User: How does a small protein grip a surface where exposed hydrophobic side chains lie among arginines and lysines? The target is the pyrroloquinoline quinone biosynthesis peptide chaperone PqqD from Beijerinckiaceae.

Target sequence: MTEDDFTGEARPYLLRGVRLKHDQVRKCWVLLAPERFLRLNGISVDILQRCDGAAPLARIVDELTQKYQADRAVVERDVRALLAGLYDKRMLGL

Starting minibinder: GDEEAIEKFFEALDKDGEPTNREFYNIVKEAKEKGQSASYFLSPVINNDPEYFRLKKEAFEKEGLDFDELLKLIKQ

Expert: It has to cover the greasy groups while leaving the charges paired or in water. All structures and outcomes here are computed predictions, with none measured.

User: Take serine in place of the binder's Glu3, which has no steady partner, and glutamine in place of its Leu55, which rests on target Arg16 and Pro34. Is binding up, down or flat?

Expert: Down, by prediction, so the start remains the incumbent, the best design so far. The variant cannot be placed reliably on the target. Losing a hydrophobic contact from helix 4 may be the cost, but the swaps are not separated.

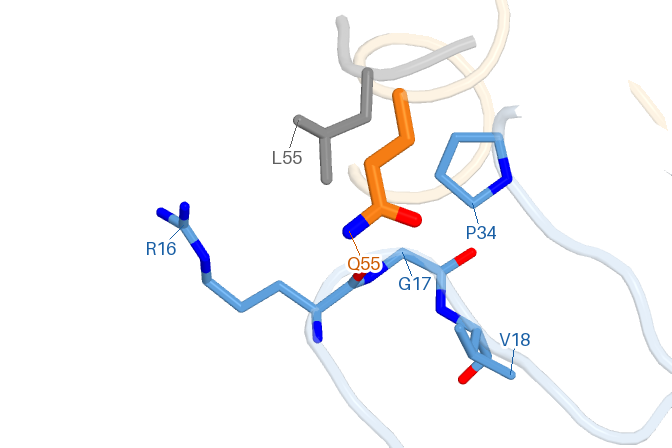
Glutamine (orange) in place of Leu55 (gray), overlaid on the earlier pose, with target Arg16 and Pro34 (blue). In every panel, a dashed line is a polar contact in that particular model; only those that persist from model to model count as bonds in the text.

User: In helix 1, Ile6 grazes target Arg26, and Phe10 lies against target Asp23, Arg26 and Cys28. Is binding worse with glutamine in place of Ile6 and glutamate in place of Phe10?

Expert: Yes, it is predicted to be far worse, with no trustworthy bound arrangement. Plausibly, the polar pair gives up packing and brings a negative charge near target Asp23.

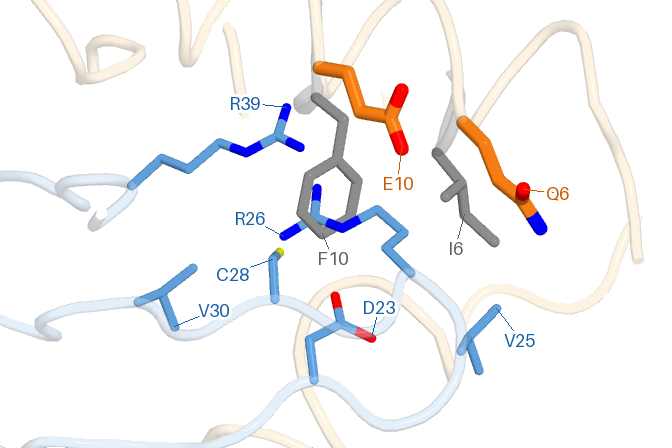
Glutamate in place of Phe10 and glutamine in place of Ile6, with target Asp23, Arg26 and Cys28.

User: Glu7 brushes target Arg26, and loop residue Asn47 leans on target Leu32. How do aspartate in place of Glu7 and alanine in place of Asn47 affect complex formation?

Expert: It is predicted to be strongly favoured, and both swaps enter the incumbent. Asp7 forms a salt bridge with target Arg26, and the Ala47 backbone hydrogen-bonds to target Arg19. Binder Ile6 settles against target Arg26, and binder Phe10 against target Val30 and Arg39. The shorter side chains may allow closer seating, though neither earns the credit alone.

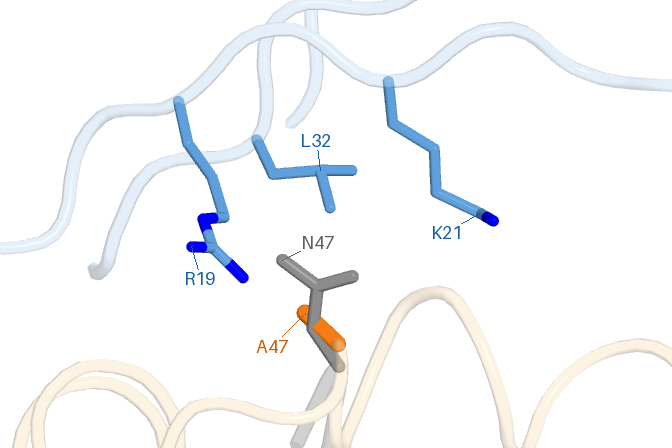
Alanine in place of Asn47, with target Arg19, Lys21 and Leu32.

User: Ile6 now rests on target Arg26, while Glu18, in the binder's strand, hardly reaches target Arg36. Could valine in place of Ile6 and phenylalanine in place of Glu18 boost binding?

Expert: No, predicted binding falls sharply. Phe18 meets target Arg36, Leu38 and Lys89, but Val6 only skims target Arg26. Binder Phe10 loses target Val30, and binder Ser43 its hydrogen bond to target Lys21. The new ring may be accommodated at the expense of the fit elsewhere.

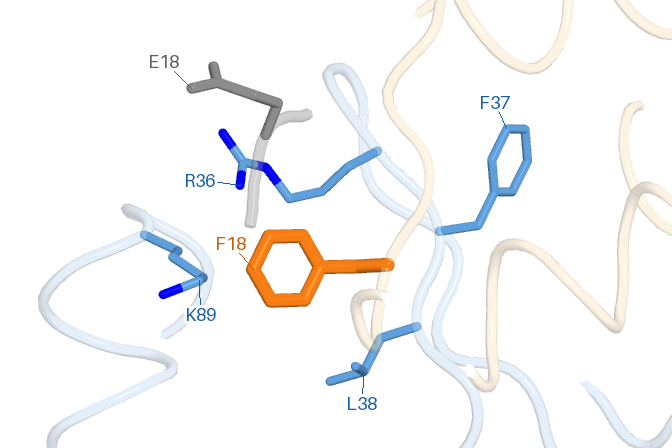
Phenylalanine in place of Glu18, the old binder overlaid on the new pose, with target Arg36, Leu38 and Lys89.

User: In the incumbent's strand, Pro19 only grazes target Glu35 and Arg36. With valine in place of Pro19, is binding up, down or flat?

Expert: Up, in the prediction, and the swap is kept. Val19 lies against target Phe37, and their backbones hydrogen-bond. Binder Gly17 also pairs with the backbone of target Arg39, although helix 1 sheds some packing. Valine suits strands and has the backbone NH that proline lacks, which probably helps the pairing.

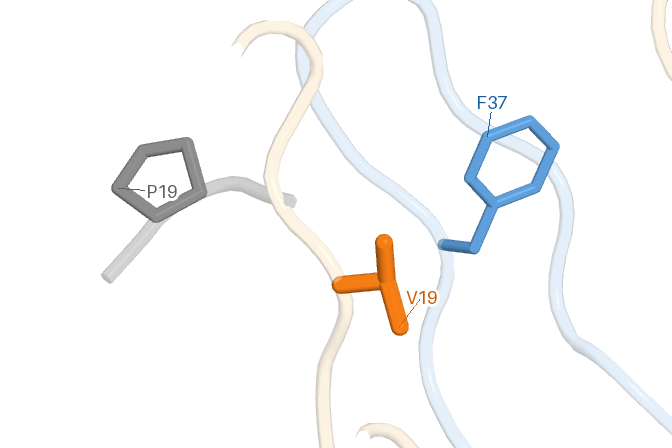
Valine in place of Pro19, the old binder overlaid on the new pose, with target Phe37.

User: Val19 holds target Phe37, and Pro44 in helix 3 touches target Lys21. Is a variant with leucine in place of Val19 and tyrosine in place of Pro44 worse?

Expert: No, it is predicted to bind better and becomes the incumbent. Leu19 keeps valine's contacts. Tyr44 spreads over target Lys21, Val30, Leu32 and Phe37 and hydrogen-bonds to target Asp23, which loses packing from binder Phe10 and Tyr40. Covering that hydrophobic patch seems the likely benefit, but leucine may contribute.

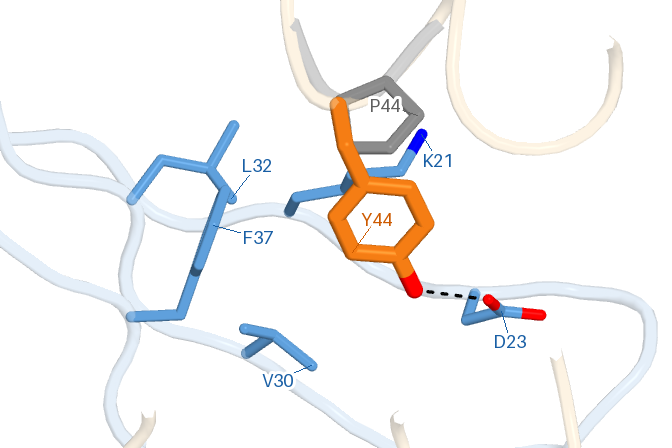
Tyrosine in place of Pro44, with target Lys21, Asp23, Val30, Leu32 and Phe37.

User: Here Ile6 contacts target Arg26, while Glu18 makes salt bridges to target Arg36 and Lys89 and touches target Leu38. What do glutamate in place of Ile6 and glutamine in place of Glu18 do to complex formation?

Expert: They are predicted to leave it about the same, so the incumbent stays. Glu6 forms a salt bridge with target Arg26, while Gln18 hydrogen-bonds to target Arg36 and still touches Leu38. Charge pairing gained at one site may offset that lost at the other.

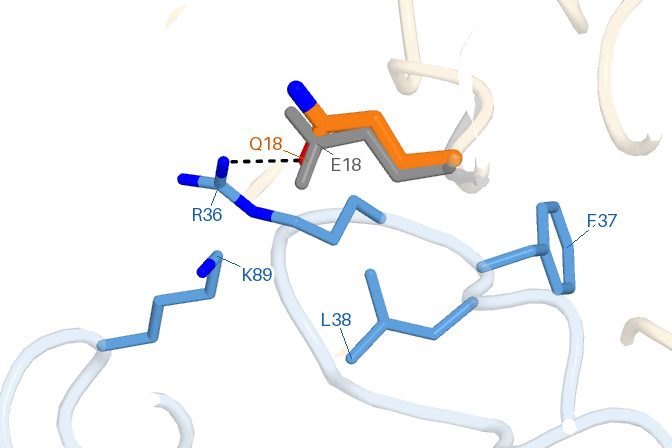
Glutamine in place of Glu18, with target Arg36, Leu38 and Lys89.

User: Ile6 and Phe10 both lean on target Arg26, with Phe10 also on target Cys28. Could proline in place of Ile6 and glutamine in place of Phe10 strengthen binding?

Expert: No, binding is expected to weaken. Pro6 has no steady partner, Gln10 keeps only target Arg26, and binder Ala47 loses its hydrogen bond, though binder Glu51 gains a salt bridge to target Arg19. Proline may disturb helix 1, the aromatic ring may be missed, or both.

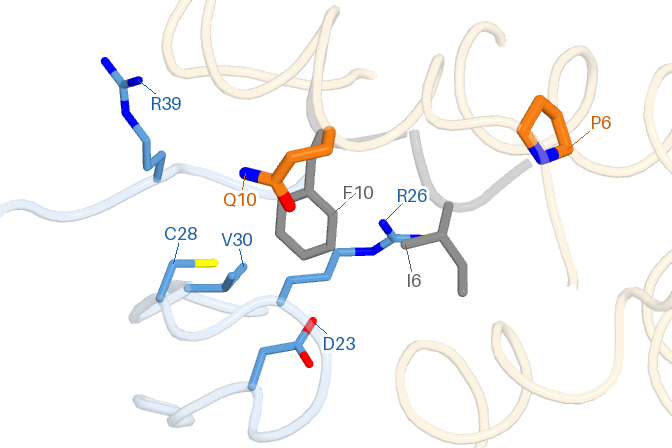
Glutamine in place of Phe10 and proline in place of Ile6, with target Arg26 and Cys28.

User: Consider valine in place of Ile6, which rests on target Arg26, with leucine in place of Glu63, which brushes target Glu35. Up, down or flat?

Expert: Flat, as computed, and neither is kept. Val6 scarcely reaches target Arg26, and Leu63 makes no lasting contact. Valine's apparent harmlessness here points to Phe18 as the likelier cause of the earlier sharp fall, though the surrounding design differs.

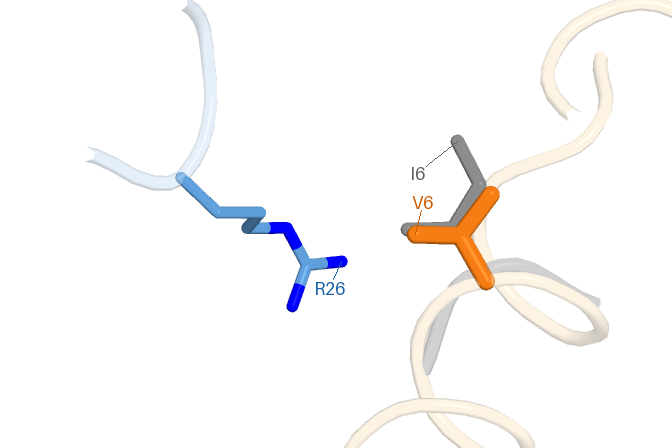
Valine in place of Ile6, with target Arg26.

User: Tyr52 in helix 4 covers target Gly17, Leu32 and Ala33. Is the binder worse with leucine in place of Tyr52?

Expert: No, predicted binding is about the same, and tyrosine stays. Leu52 covers the same residues plus target Arg19 and Pro34. This spot seems to accept hydrophobic bulk without requiring a ring or hydroxyl.

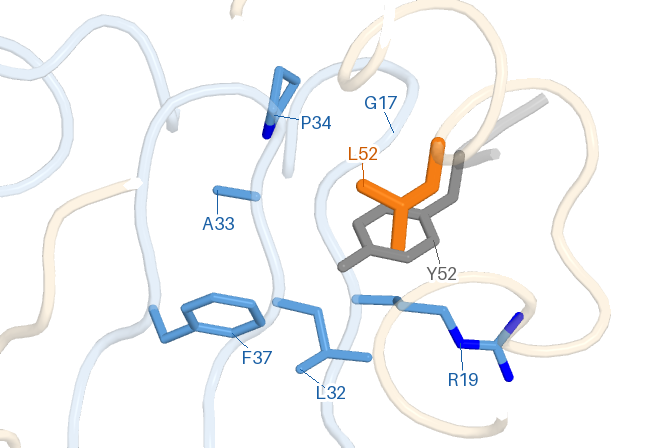
Leucine in place of Tyr52, with target Gly17, Arg19, Leu32, Ala33 and Pro34.

User: Glu63 in helix 4 makes glancing contact with target Glu35. How does asparagine in place of Glu63 affect complex formation?

Expert: It is predicted to be essentially unaffected, so the incumbent stands. Asn63 hydrogen-bonds to target Glu35, but a bond at the rim may be worth little more than the bonds to water it replaces.

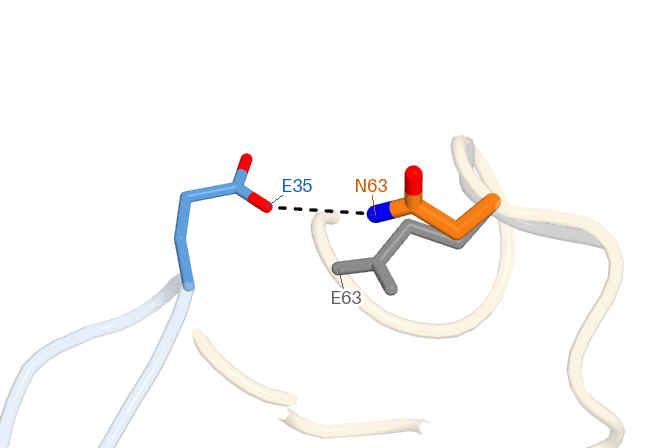
Asparagine in place of Glu63, with target Glu35.

User: Leu19 meets target Phe37 through both backbone and side chain. Could isoleucine in place of Leu19 boost binding?

Expert: No, modelled binding stays level, and leucine remains. Ile19 preserves both interactions, although binder Leu13 loses touch with target Phe37. Either isomer appears to support the strand pairing.

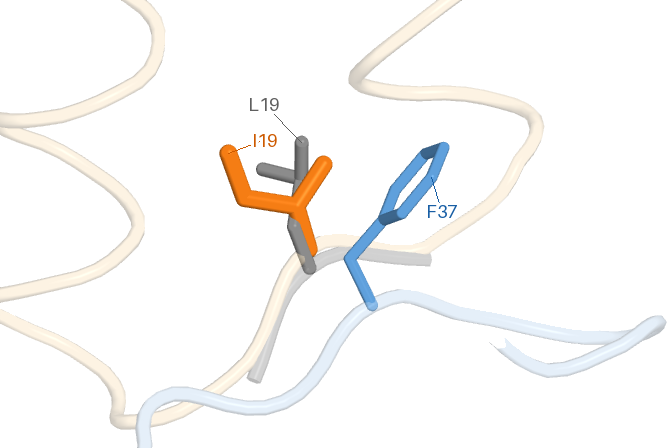
Isoleucine in place of Leu19, with target Phe37.

User: Combine isoleucine in place of Leu19, on target Phe37, with asparagine in place of Ser43, which hydrogen-bonds from helix 3 to target Lys21. Up, down or flat?

Expert: The prediction is flat, so nothing carries forward. Ile19 behaves as before, while Asn43 only skims target Lys21 and Leu32. The serine's hydrogen bond therefore seems dispensable here.

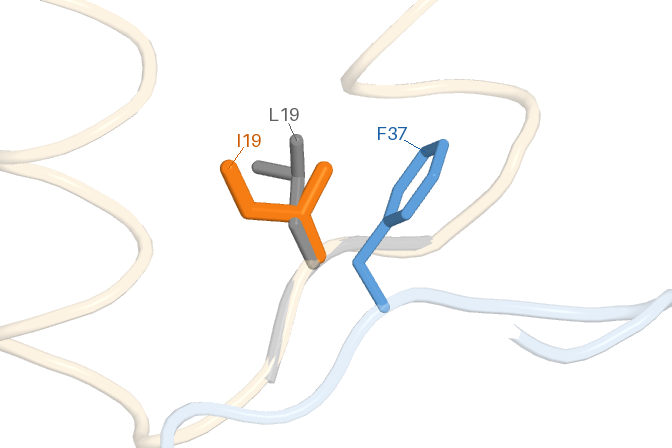
Isoleucine in place of Leu19, shown with target Phe37.

User: Leu13 in helix 1 nestles among target Val30, Phe37, Leu38 and Arg39. Does methionine in place of Leu13 make a worse binder?

Expert: No, it is expected to bind about equally, and leucine stays. Met13 touches the same residues, probably because its flexible nonpolar chain fills similar space. Binder Phe10 gains packing on target Val30 and Arg39, while binder Gly17 loses its backbone bond.

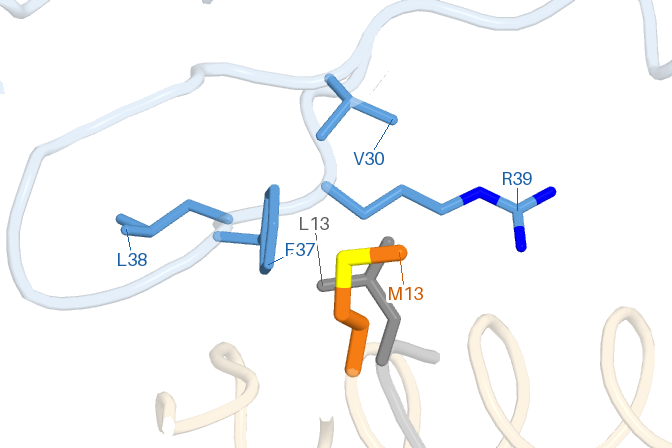
Methionine in place of Leu13, with target Val30, Phe37, Leu38 and Arg39.

User: Ser43 hydrogen-bonds to target Lys21, and the Ala47 backbone to target Arg19. What happens to complex formation with asparagine in place of Ser43 and proline in place of Ala47?

Expert: Little change is predicted, and the incumbent holds. Asn43 again makes only glancing contact. Pro47 keeps the backbone bond and lies against target Arg19 and Leu32. That bond presumably uses the carbonyl oxygen, which proline still offers.

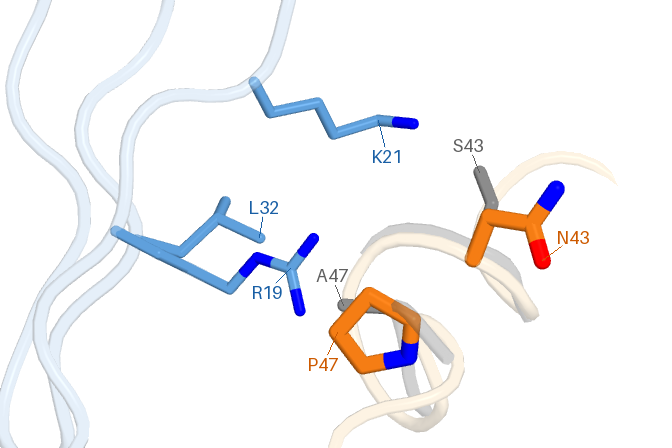
Proline in place of Ala47 and asparagine in place of Ser43, with target Arg19, Lys21 and Leu32.

User: The binder's loop residue Gly17 pairs with the backbone of target Arg39, and its Leu55 rests on target Arg16 and Pro34. Could tryptophan in place of Gly17 and isoleucine in place of Leu55 improve binding?

Expert: No, a large drop is predicted. Trp17 keeps the backbone bond and lies on target Phe37, Leu38 and Arg39, while Ile55 retains only target Pro34. The binder shifts, gaining hydrogen bonds to target Arg39 and Asn41, but its Phe9 leaves target Phe37 and its Phe10 leaves target Arg26 and Cys28. The bulky indole may pry helix 1 away, though isoleucine could share the blame.

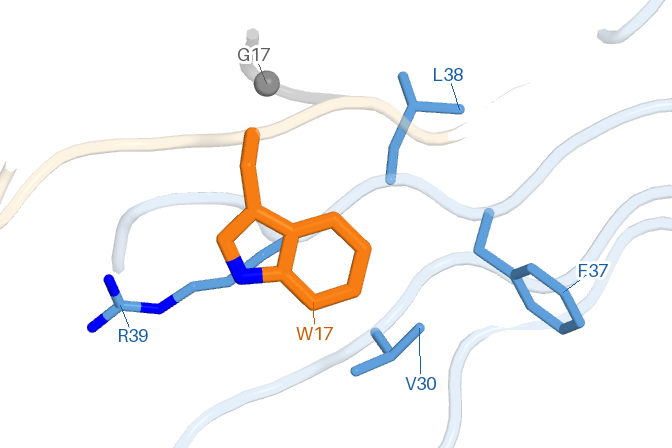
Tryptophan in place of binder Gly17, with target Phe37, Leu38 and Arg39.

User: Which design comes out best overall?

Expert: The incumbent carrying Asp7, Leu19, Tyr44 and Ala47. It is predicted to bind far better than the start, with a confidently modelled interface.

Its sequence: GDEEAIDKFFEALDKDGELTNREFYNIVKEAKEKGQSASYFLSYVIANDPEYFRLKKEAFEKEGLDFDELLKLIKQ

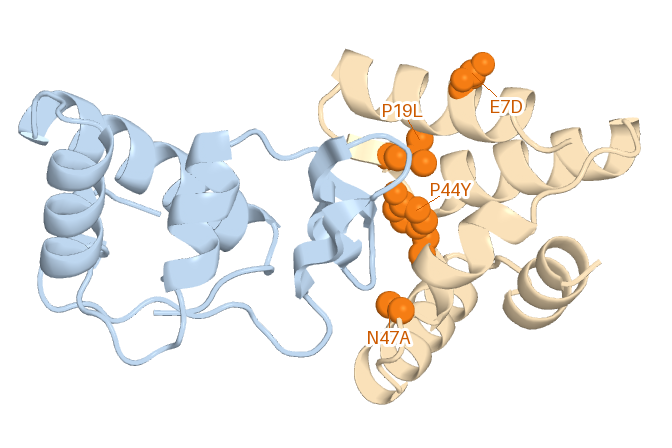
The whole final complex, with the target pale blue, the binder pale orange and side chains that differ from the start as orange spheres.

User: What does this target want from a binder?

Expert: The predictions favour hydrophobic cover around target Phe37, supplied by binder Phe9, Leu13, Leu19, Phe24 and Tyr44, with the tyrosine also reaching target Val30, Leu32 and Asp23. Alongside it, they favour backbone pairing from binder positions 17 and 19 to target Arg39 and Phe37, with an aliphatic residue at 19. Binder Phe10, Tyr52 and Leu55 extend the packing, and methionine at 13 or leucine at 52 serves about equally.

Around the edge, they favour acidic partners for the target's arginines: binder Asp7 for Arg26, Asp14 for Arg39, Glu18 for Arg36, Asp49 for Arg19 and Glu51 for Arg16. A compact residue at binder position 47 offers its backbone to target Arg19.

In the binder, they argue against proline at 19. Less certainly, since these swaps come in pairs, they also argue against polar residues at 10 or 55, proline at 6 and large aromatics at 17 or 18. Extra contacts appear to help only when the rest of the interface stays seated.